Biochemist: A glutamate sits among leucines and alanines on the strands of our target, a CYTH domain-containing protein from Spirosoma. The target sequence is MILTGNQSFFELQLLAVQPSRLSTERHRPSLLELAVRSGWQRHRSVALGATLRTDELDQLVGWLRQMGQPHTRLPRLLFQDASLAFDCLTADADECLLQIKLDHDFTPAWHVNPLTPFWIPILTSRLAVQQAADDLYAQFMQLAGYE

The starting design, a 64-residue minibinder, is MSAKEIAYAVLLKRAKRYKKMGLPVDDETALDYLKRVVKFLSGLDDETAKKIAKEIIEEYKKSQ

Here is the predicted structure of the unmutated complex.
Amino acid sequence: MILTGNQSFFELQLLAVQPSRLSTERHRPSLLELAVRSGWQRHRSVALGATLRTDELDQLVGWLRQMGQPHTRLPRLLFQDASLAFDCLTADADECLLQIKLDHDFTPAWHVNPLTPFWIPILTSRLAVQQAADDLYAQFMQLAGYE
Amino acid sequence: MSAKEIAYAVLLKRAKRYKKMGLPVDDETALDYLKRVVKFLSGLDDETAKKIAKEIIEEYKKSQ
């Protein structure tokens, strides 16, 4: 998926569902291996890491689908691993200003303080958010073998 | 580093983890994983990314 603003973008790709270390723990959701590309002004970063459980990805798809609706504004979406977070700063009928937390393995290499997260601001359309949600869902279905 | 060199390094890291878990390191899931990594890093189409991913896996097998 990709979200593009005026001087920013955020791209998220699913790479794999990480196998469980304990095969007998059927109730524990697996982690996802992700690739993130981000841009801020002239700065670019690429990072790969394991974060988000499969149930948290479902929450992200749902959050993005709801944020793609006119006049909808949801609270900040947080995950157990604090490497990523999604937030809506302001929104109207056609647009929303999102910010996305990039921390730990996803902290941009150009960020001057590696001990703090970078929040990438993205002013984008409601339609672009809907398209991002649908793309992320399609990626997950393809990765999990669902068609 | 090139997209191929980065993807090979990513395969080595994955293979180390999978060996520790007693899982296959060079199966179709590894191919699909590397195709996704190569495509992400290079922007190439699926067919070309898959071809490069196969080359990386073959190089890994020869090094074992």

Structural biologist: Every structure here is predicted, and each verdict on binding is computed from those structures rather than measured.

Biochemist: Is the binder's p.Phe40Pro variant worse at binding than the starting design?

Structural biologist: Yes, it is predicted to be worse. Phe40, on helix 2, rests against target Glu11, Gln13, Ala35, Val36 and Arg37, with a backbone hydrogen bond to that arginine. The variant has no reliable placement, plausibly because proline removes the aromatic ring and disturbs the helix.

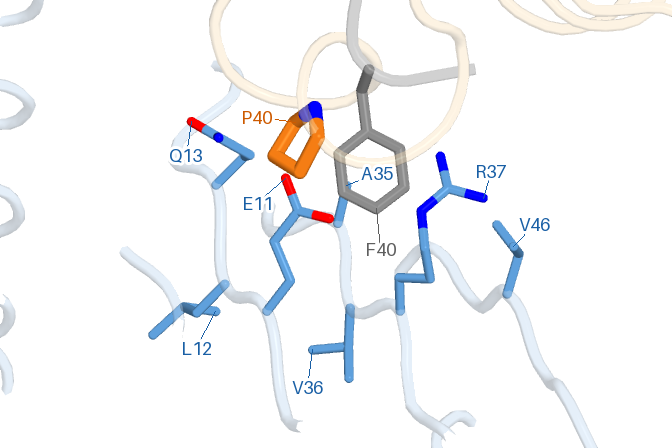
The p.Phe40Pro variant is overlaid on the earlier pose, old side chain gray and new orange, with target residues including Gln13 and Arg37 blue. Only one of the repeated predictions is pictured each time, with dashes for its possible hydrogen bonds; the text goes by what most predictions agree on, which may be fewer bonds.

Biochemist: Say what p.Phe40Arg does to the interaction.

Structural biologist: It loosens the predicted interaction, leaving the pose uncertain. A positive charge probably suits neither target Ala35 and Val36 nor the neighboring Arg37.

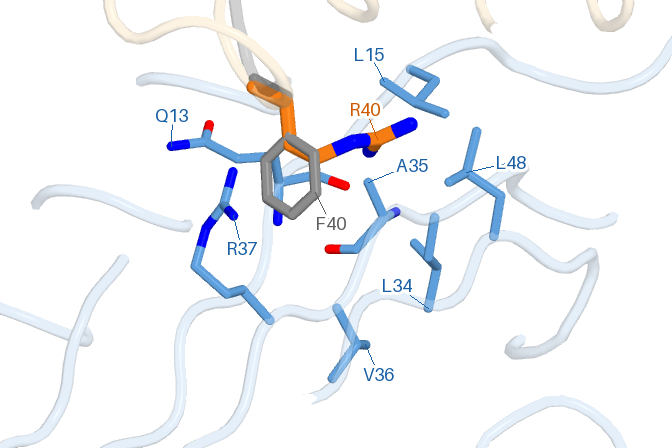
Here p.Phe40Arg is overlaid on the earlier pose beside target Ala35, Val36 and Arg37.

Biochemist: What consequence do p.Asp32Lys, p.Tyr33Thr, p.Phe40Asn and p.Leu41Asp have together?

Structural biologist: Predicted binding weakens. Helix 2 loses both Phe40 and Tyr33, which lies against target Leu15 and Ala16 and hydrogen-bonds to target Glu33. Losing those rings may matter most, but the new contacts are unresolved.

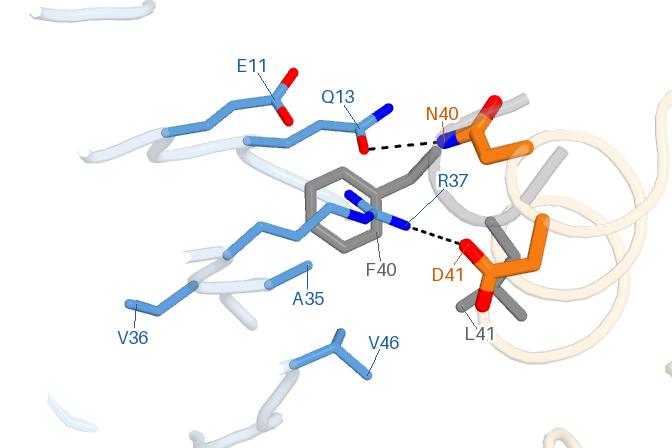
The substitutions p.Phe40Asn and p.Leu41Asp appear with target Gln13, Arg37 and Val46.

Biochemist: True or false: combining p.Arg17Gln, p.Met21Gln, p.Arg36Glu and p.Val37Leu strengthens binding.

Structural biologist: False; computed binding gets weaker, with no dependable pose. Binder Arg17 salt-bridges target Glu33, which glutamine cannot do, and binder Arg36 and Val37 cover target Leu15. Any of the four could be responsible.

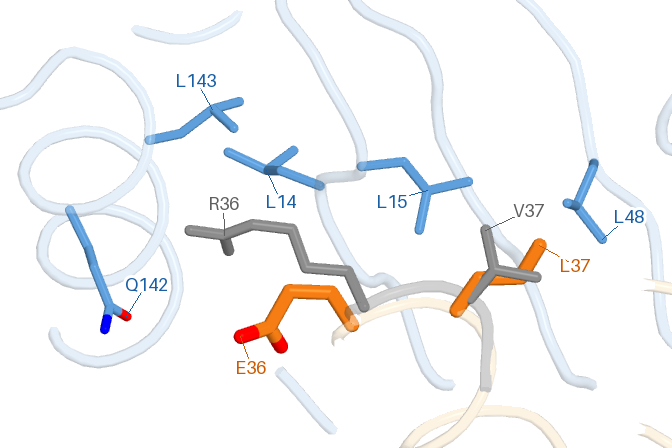
Overlaid on the earlier pose, p.Arg36Glu and p.Val37Leu appear with target Leu15 and Leu143.

Biochemist: Is p.Phe40Trp worse than the working design, still our starting sequence?

Structural biologist: Yes, it is modelled as worse and cannot be placed with confidence. Aromatic character alone seems insufficient; this spot may favor phenylalanine's size and shape.

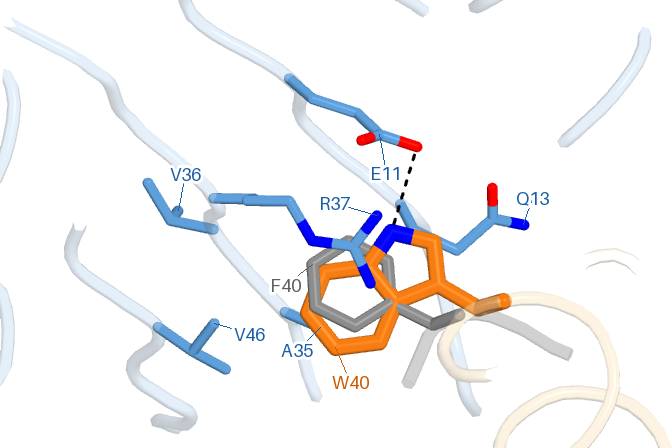
Target Gln13, Ala35 and Arg37 are drawn around p.Phe40Trp.

Biochemist: Say what p.Leu23Glu does.

Structural biologist: It loosens the modelled interaction. Leu23, in the binder's loop, leans on target Pro19. The new pose is uncertain, but a carboxylate is probably a poor partner for that nonpolar ring.

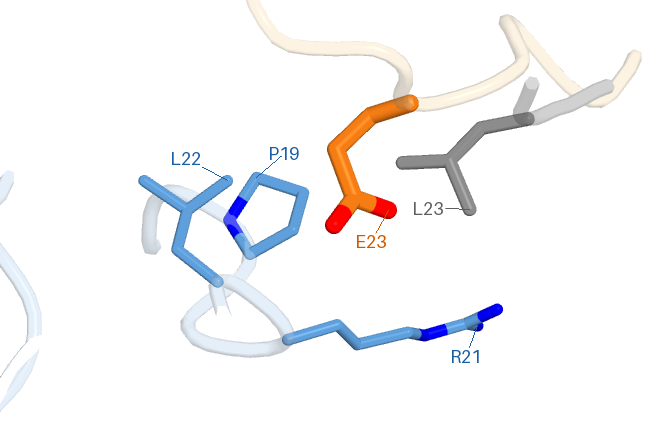
Here p.Leu23Glu appears with target Pro19 and Arg21.

Biochemist: What consequence does p.Leu41Phe have?

Structural biologist: Binding is expected to weaken. Leu41, on helix 2, only grazes target Arg37 and Val46. Without a trustworthy pose for the variant, the contacts don't explain the loss.

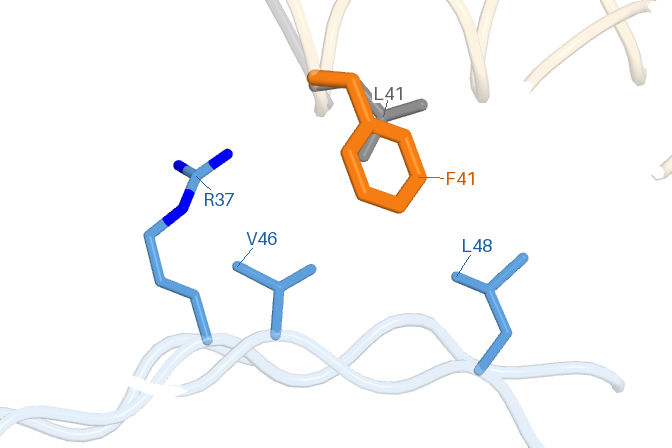
Target Arg37, Val46 and Leu48 accompany p.Leu41Phe.

Biochemist: True or false: p.Val37Trp strengthens binding.

Structural biologist: True, predicted binding improves greatly, and this becomes the working design. From helix 2, valine reaches only target Leu15, whereas tryptophan also reaches Ala35, Val46 and Leu48, apparently covering a hydrophobic patch too wide for valine. Meanwhile target Glu33 gains a salt bridge from binder Arg14 and trades its hydrogen bond with binder Tyr33 for one with binder Tyr18.

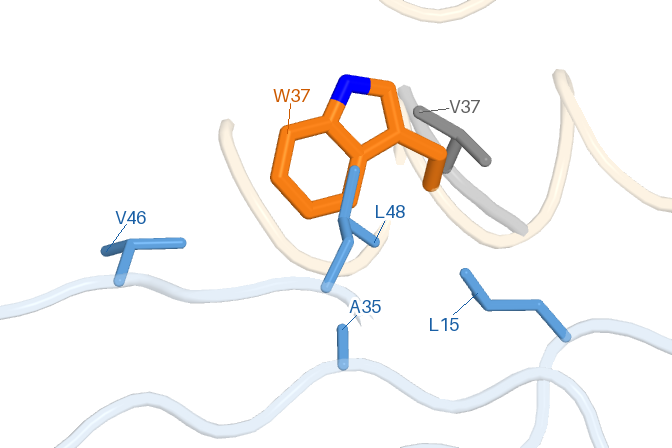
Here p.Val37Trp appears with target Leu15, Ala35, Val46 and Leu48.

Biochemist: Is a design with p.Val10Arg, p.Tyr33Gly, p.Phe40Glu and p.Leu41Phe worse than that?

Structural biologist: Yes, far worse in prediction, with no settled pose. The binder loses two interface rings, and a charge replaces its Val10 against target Leu48. Lost nonpolar packing is a likely shared cause.

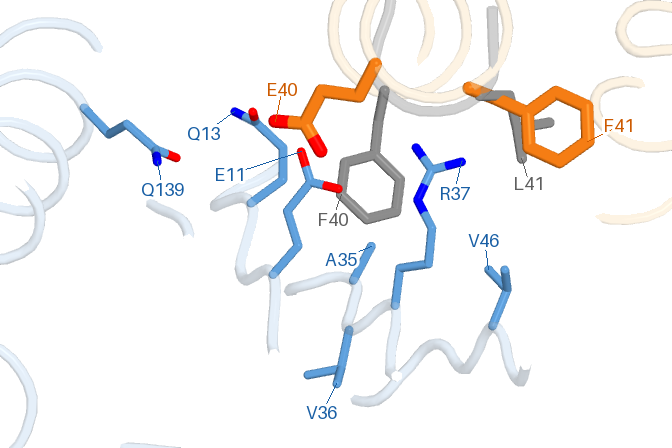
Overlaid on the earlier pose, p.Phe40Glu and p.Leu41Phe appear with target Glu11, Arg37 and Val46.

Biochemist: Say what p.Arg14Met, p.Met21Leu, p.Pro24Thr and p.Asp32Phe do together.

Structural biologist: They greatly loosen the predicted interaction. Methionine cannot keep binder Arg14's salt bridge to target Glu33, and the binder's loop loses Pro24, which sits against target Pro19. Either could contribute, though the new arrangement is unclear.

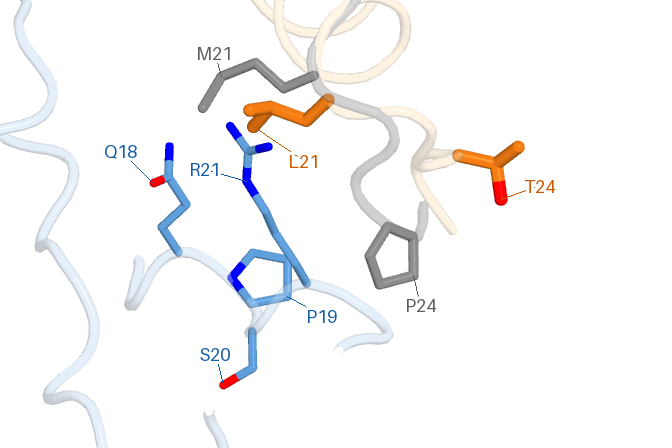
Overlaid on the earlier pose, p.Met21Leu and p.Pro24Thr appear with target Gln18, Pro19 and Arg21.

Biochemist: What follows from p.Tyr18Arg, p.Pro24Glu, p.Phe40Leu and p.Leu41Ala?

Structural biologist: Computed binding becomes much weaker, and the docking is unreliable. Binder Tyr18 and Pro24 both meet target Pro19, so replacing them along with Phe40 probably undermines separate parts of the interface at once.

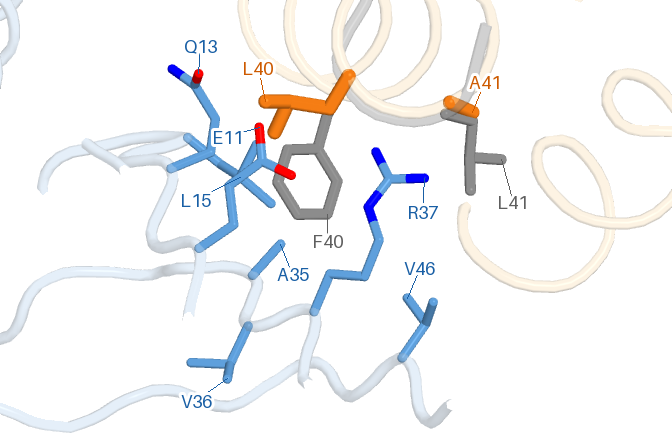
Overlaid on the earlier pose, p.Phe40Leu and p.Leu41Ala appear with target Ala35, Arg37 and Val46.

Biochemist: True or false: p.Arg14Glu, p.Leu23Phe, p.Arg36Asn and p.Leu41Ala together strengthen binding.

Structural biologist: False; modelled binding gets far weaker. No convincing pose emerges, but binder Glu14 might repel target Glu33, and asparagine lacks the reach of binder Arg36 across target Leu15 and Leu143.

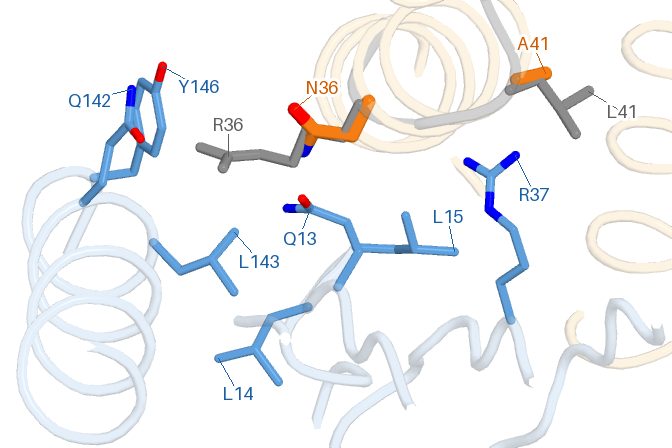
Overlaid on the earlier pose, p.Arg36Asn and p.Leu41Ala appear with target Leu15, Arg37 and Leu143.

Biochemist: Is p.Met21Gln alone worse than the working design?

Structural biologist: Yes, it is predicted to be worse. Met21, on helix 1, brushes target Gln18 and Arg21. Glutamine makes a backbone hydrogen bond with that arginine, but binder Leu23 loses its packing against target Gln18, which may outweigh the gain.

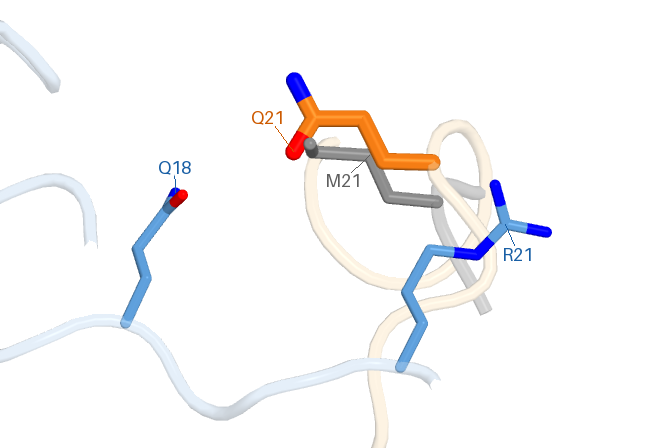
Target Gln18 and Arg21 accompany p.Met21Gln.

Biochemist: Say what p.Leu23Tyr does.

Structural biologist: Nothing notable; the predicted interaction holds. Tyrosine meets target Gln18, Pro19 and Arg21 just as leucine does, perhaps offering the nonpolar surface that glutamate lacks. The working design keeps leucine.

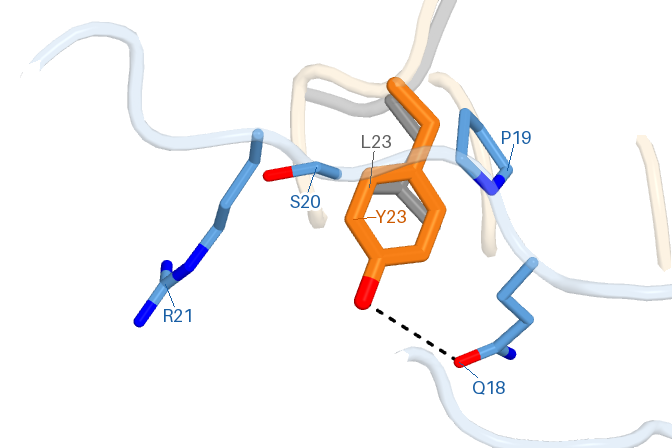
Here p.Leu23Tyr appears with target Gln18, Pro19 and Arg21.

Biochemist: What consequence does p.Thr29Lys have?

Structural biologist: Predicted binding becomes stronger, and the substitution joins Trp37 in the working design. Thr29, on helix 2, has no consistent target contact, while lysine just reaches target Tyr146 and Glu147. Attraction to that glutamate may help.

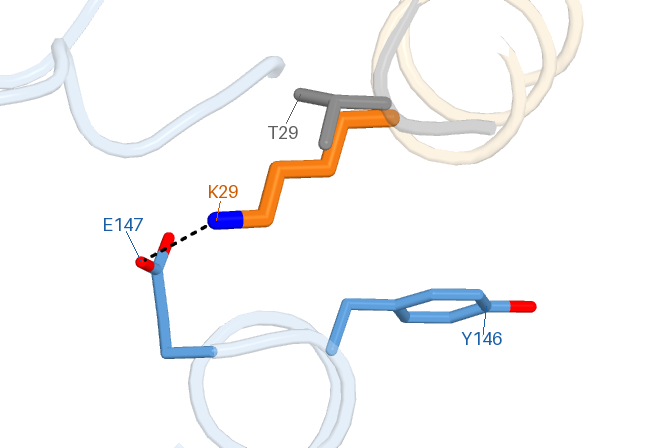
Target Tyr146 and Glu147 accompany p.Thr29Lys.

Biochemist: True or false: p.Ile6Leu strengthens binding.

Structural biologist: False; computed binding gets weaker. Neither side chain at this helix 1 position holds a contact with the target, so the interface offers no explanation.

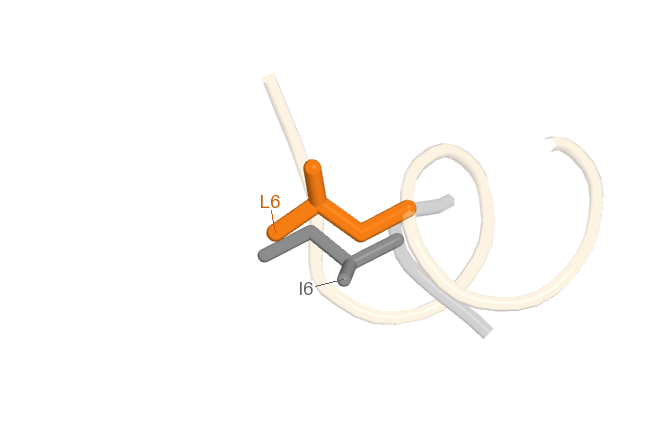
Here p.Ile6Leu appears with no target residue near enough to draw.

Biochemist: Is a design with p.Ile6Leu, p.Val10Gly, p.Met21Gln and p.Asp32Asn worse than the working design?

Structural biologist: No, it is predicted to be far better, and all four are kept. Their own contacts are slight. Binder Leu6 has no steady partner, Gly10 and Asn32 only skim target Leu48 and Tyr146 where their predecessors pack, and binder Gln21 lacks the backbone hydrogen bond to target Arg21 that methionine has in the preceding working design.

The gains lie elsewhere. Binder Lys13 hydrogen-bonds to the backbone of target Leu48 and salt-bridges target Asp105, and binder Arg17 hydrogen-bonds to target Gln18, although binder Trp37 leaves target Leu15. Glycine might let helix 1 settle closer, but no design tests it alone. Both p.Ile6Leu and p.Met21Gln fare worse singly, so the credit belongs to the combination.

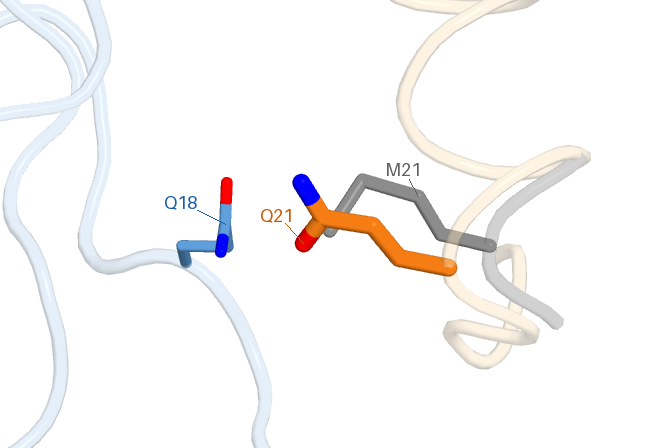
The substitution p.Met21Gln is drawn with target Gln18.

Biochemist: Which design is best overall?

Structural biologist: That one, carrying p.Ile6Leu, p.Val10Gly, p.Met21Gln, p.Thr29Lys, p.Asp32Asn and p.Val37Trp. Its interface is confidently modelled, and it is predicted to bind far better than the start. Its sequence is MSAKELAYAGLLKRAKRYKKQGLPVDDEKALNYLKRWVKFLSGLDDETAKKIAKEIIEEYKKSQ

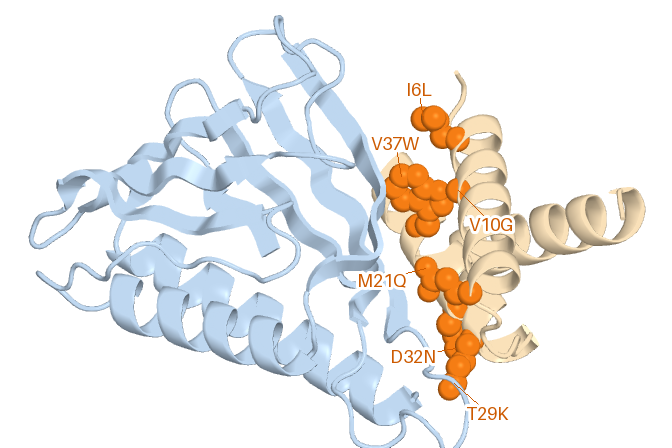
The whole final complex shows the target pale blue and the binder pale orange, with side chains that differ from the start as orange spheres.

Biochemist: What does this target want from a binder?

Structural biologist: The predictions favor an aromatic face on helix 2: Trp37 over target Ala35, Val46 and Leu48, Phe40 beside target Gln13 and Val36, and Tyr33 on target Leu15 and Ala16. Binder Arg36 adds a long side chain across target Leu15 and Leu143.

Around that core, they favor positive charges and hydrogen-bond donors facing acidic residues. Binder Arg14, Arg17 and Tyr18 surround target Glu33, while binder Lys13 and Lys29 pair with target Asp105 and Glu147, respectively. Against the target's Gln18 and Pro19, the binder's loop does well with Pro24 and either leucine or tyrosine at 23.

They disfavor proline, arginine or tryptophan at binder position 40, glutamate at 23, phenylalanine at 41, and combinations that strip away the interface's rings or arginines.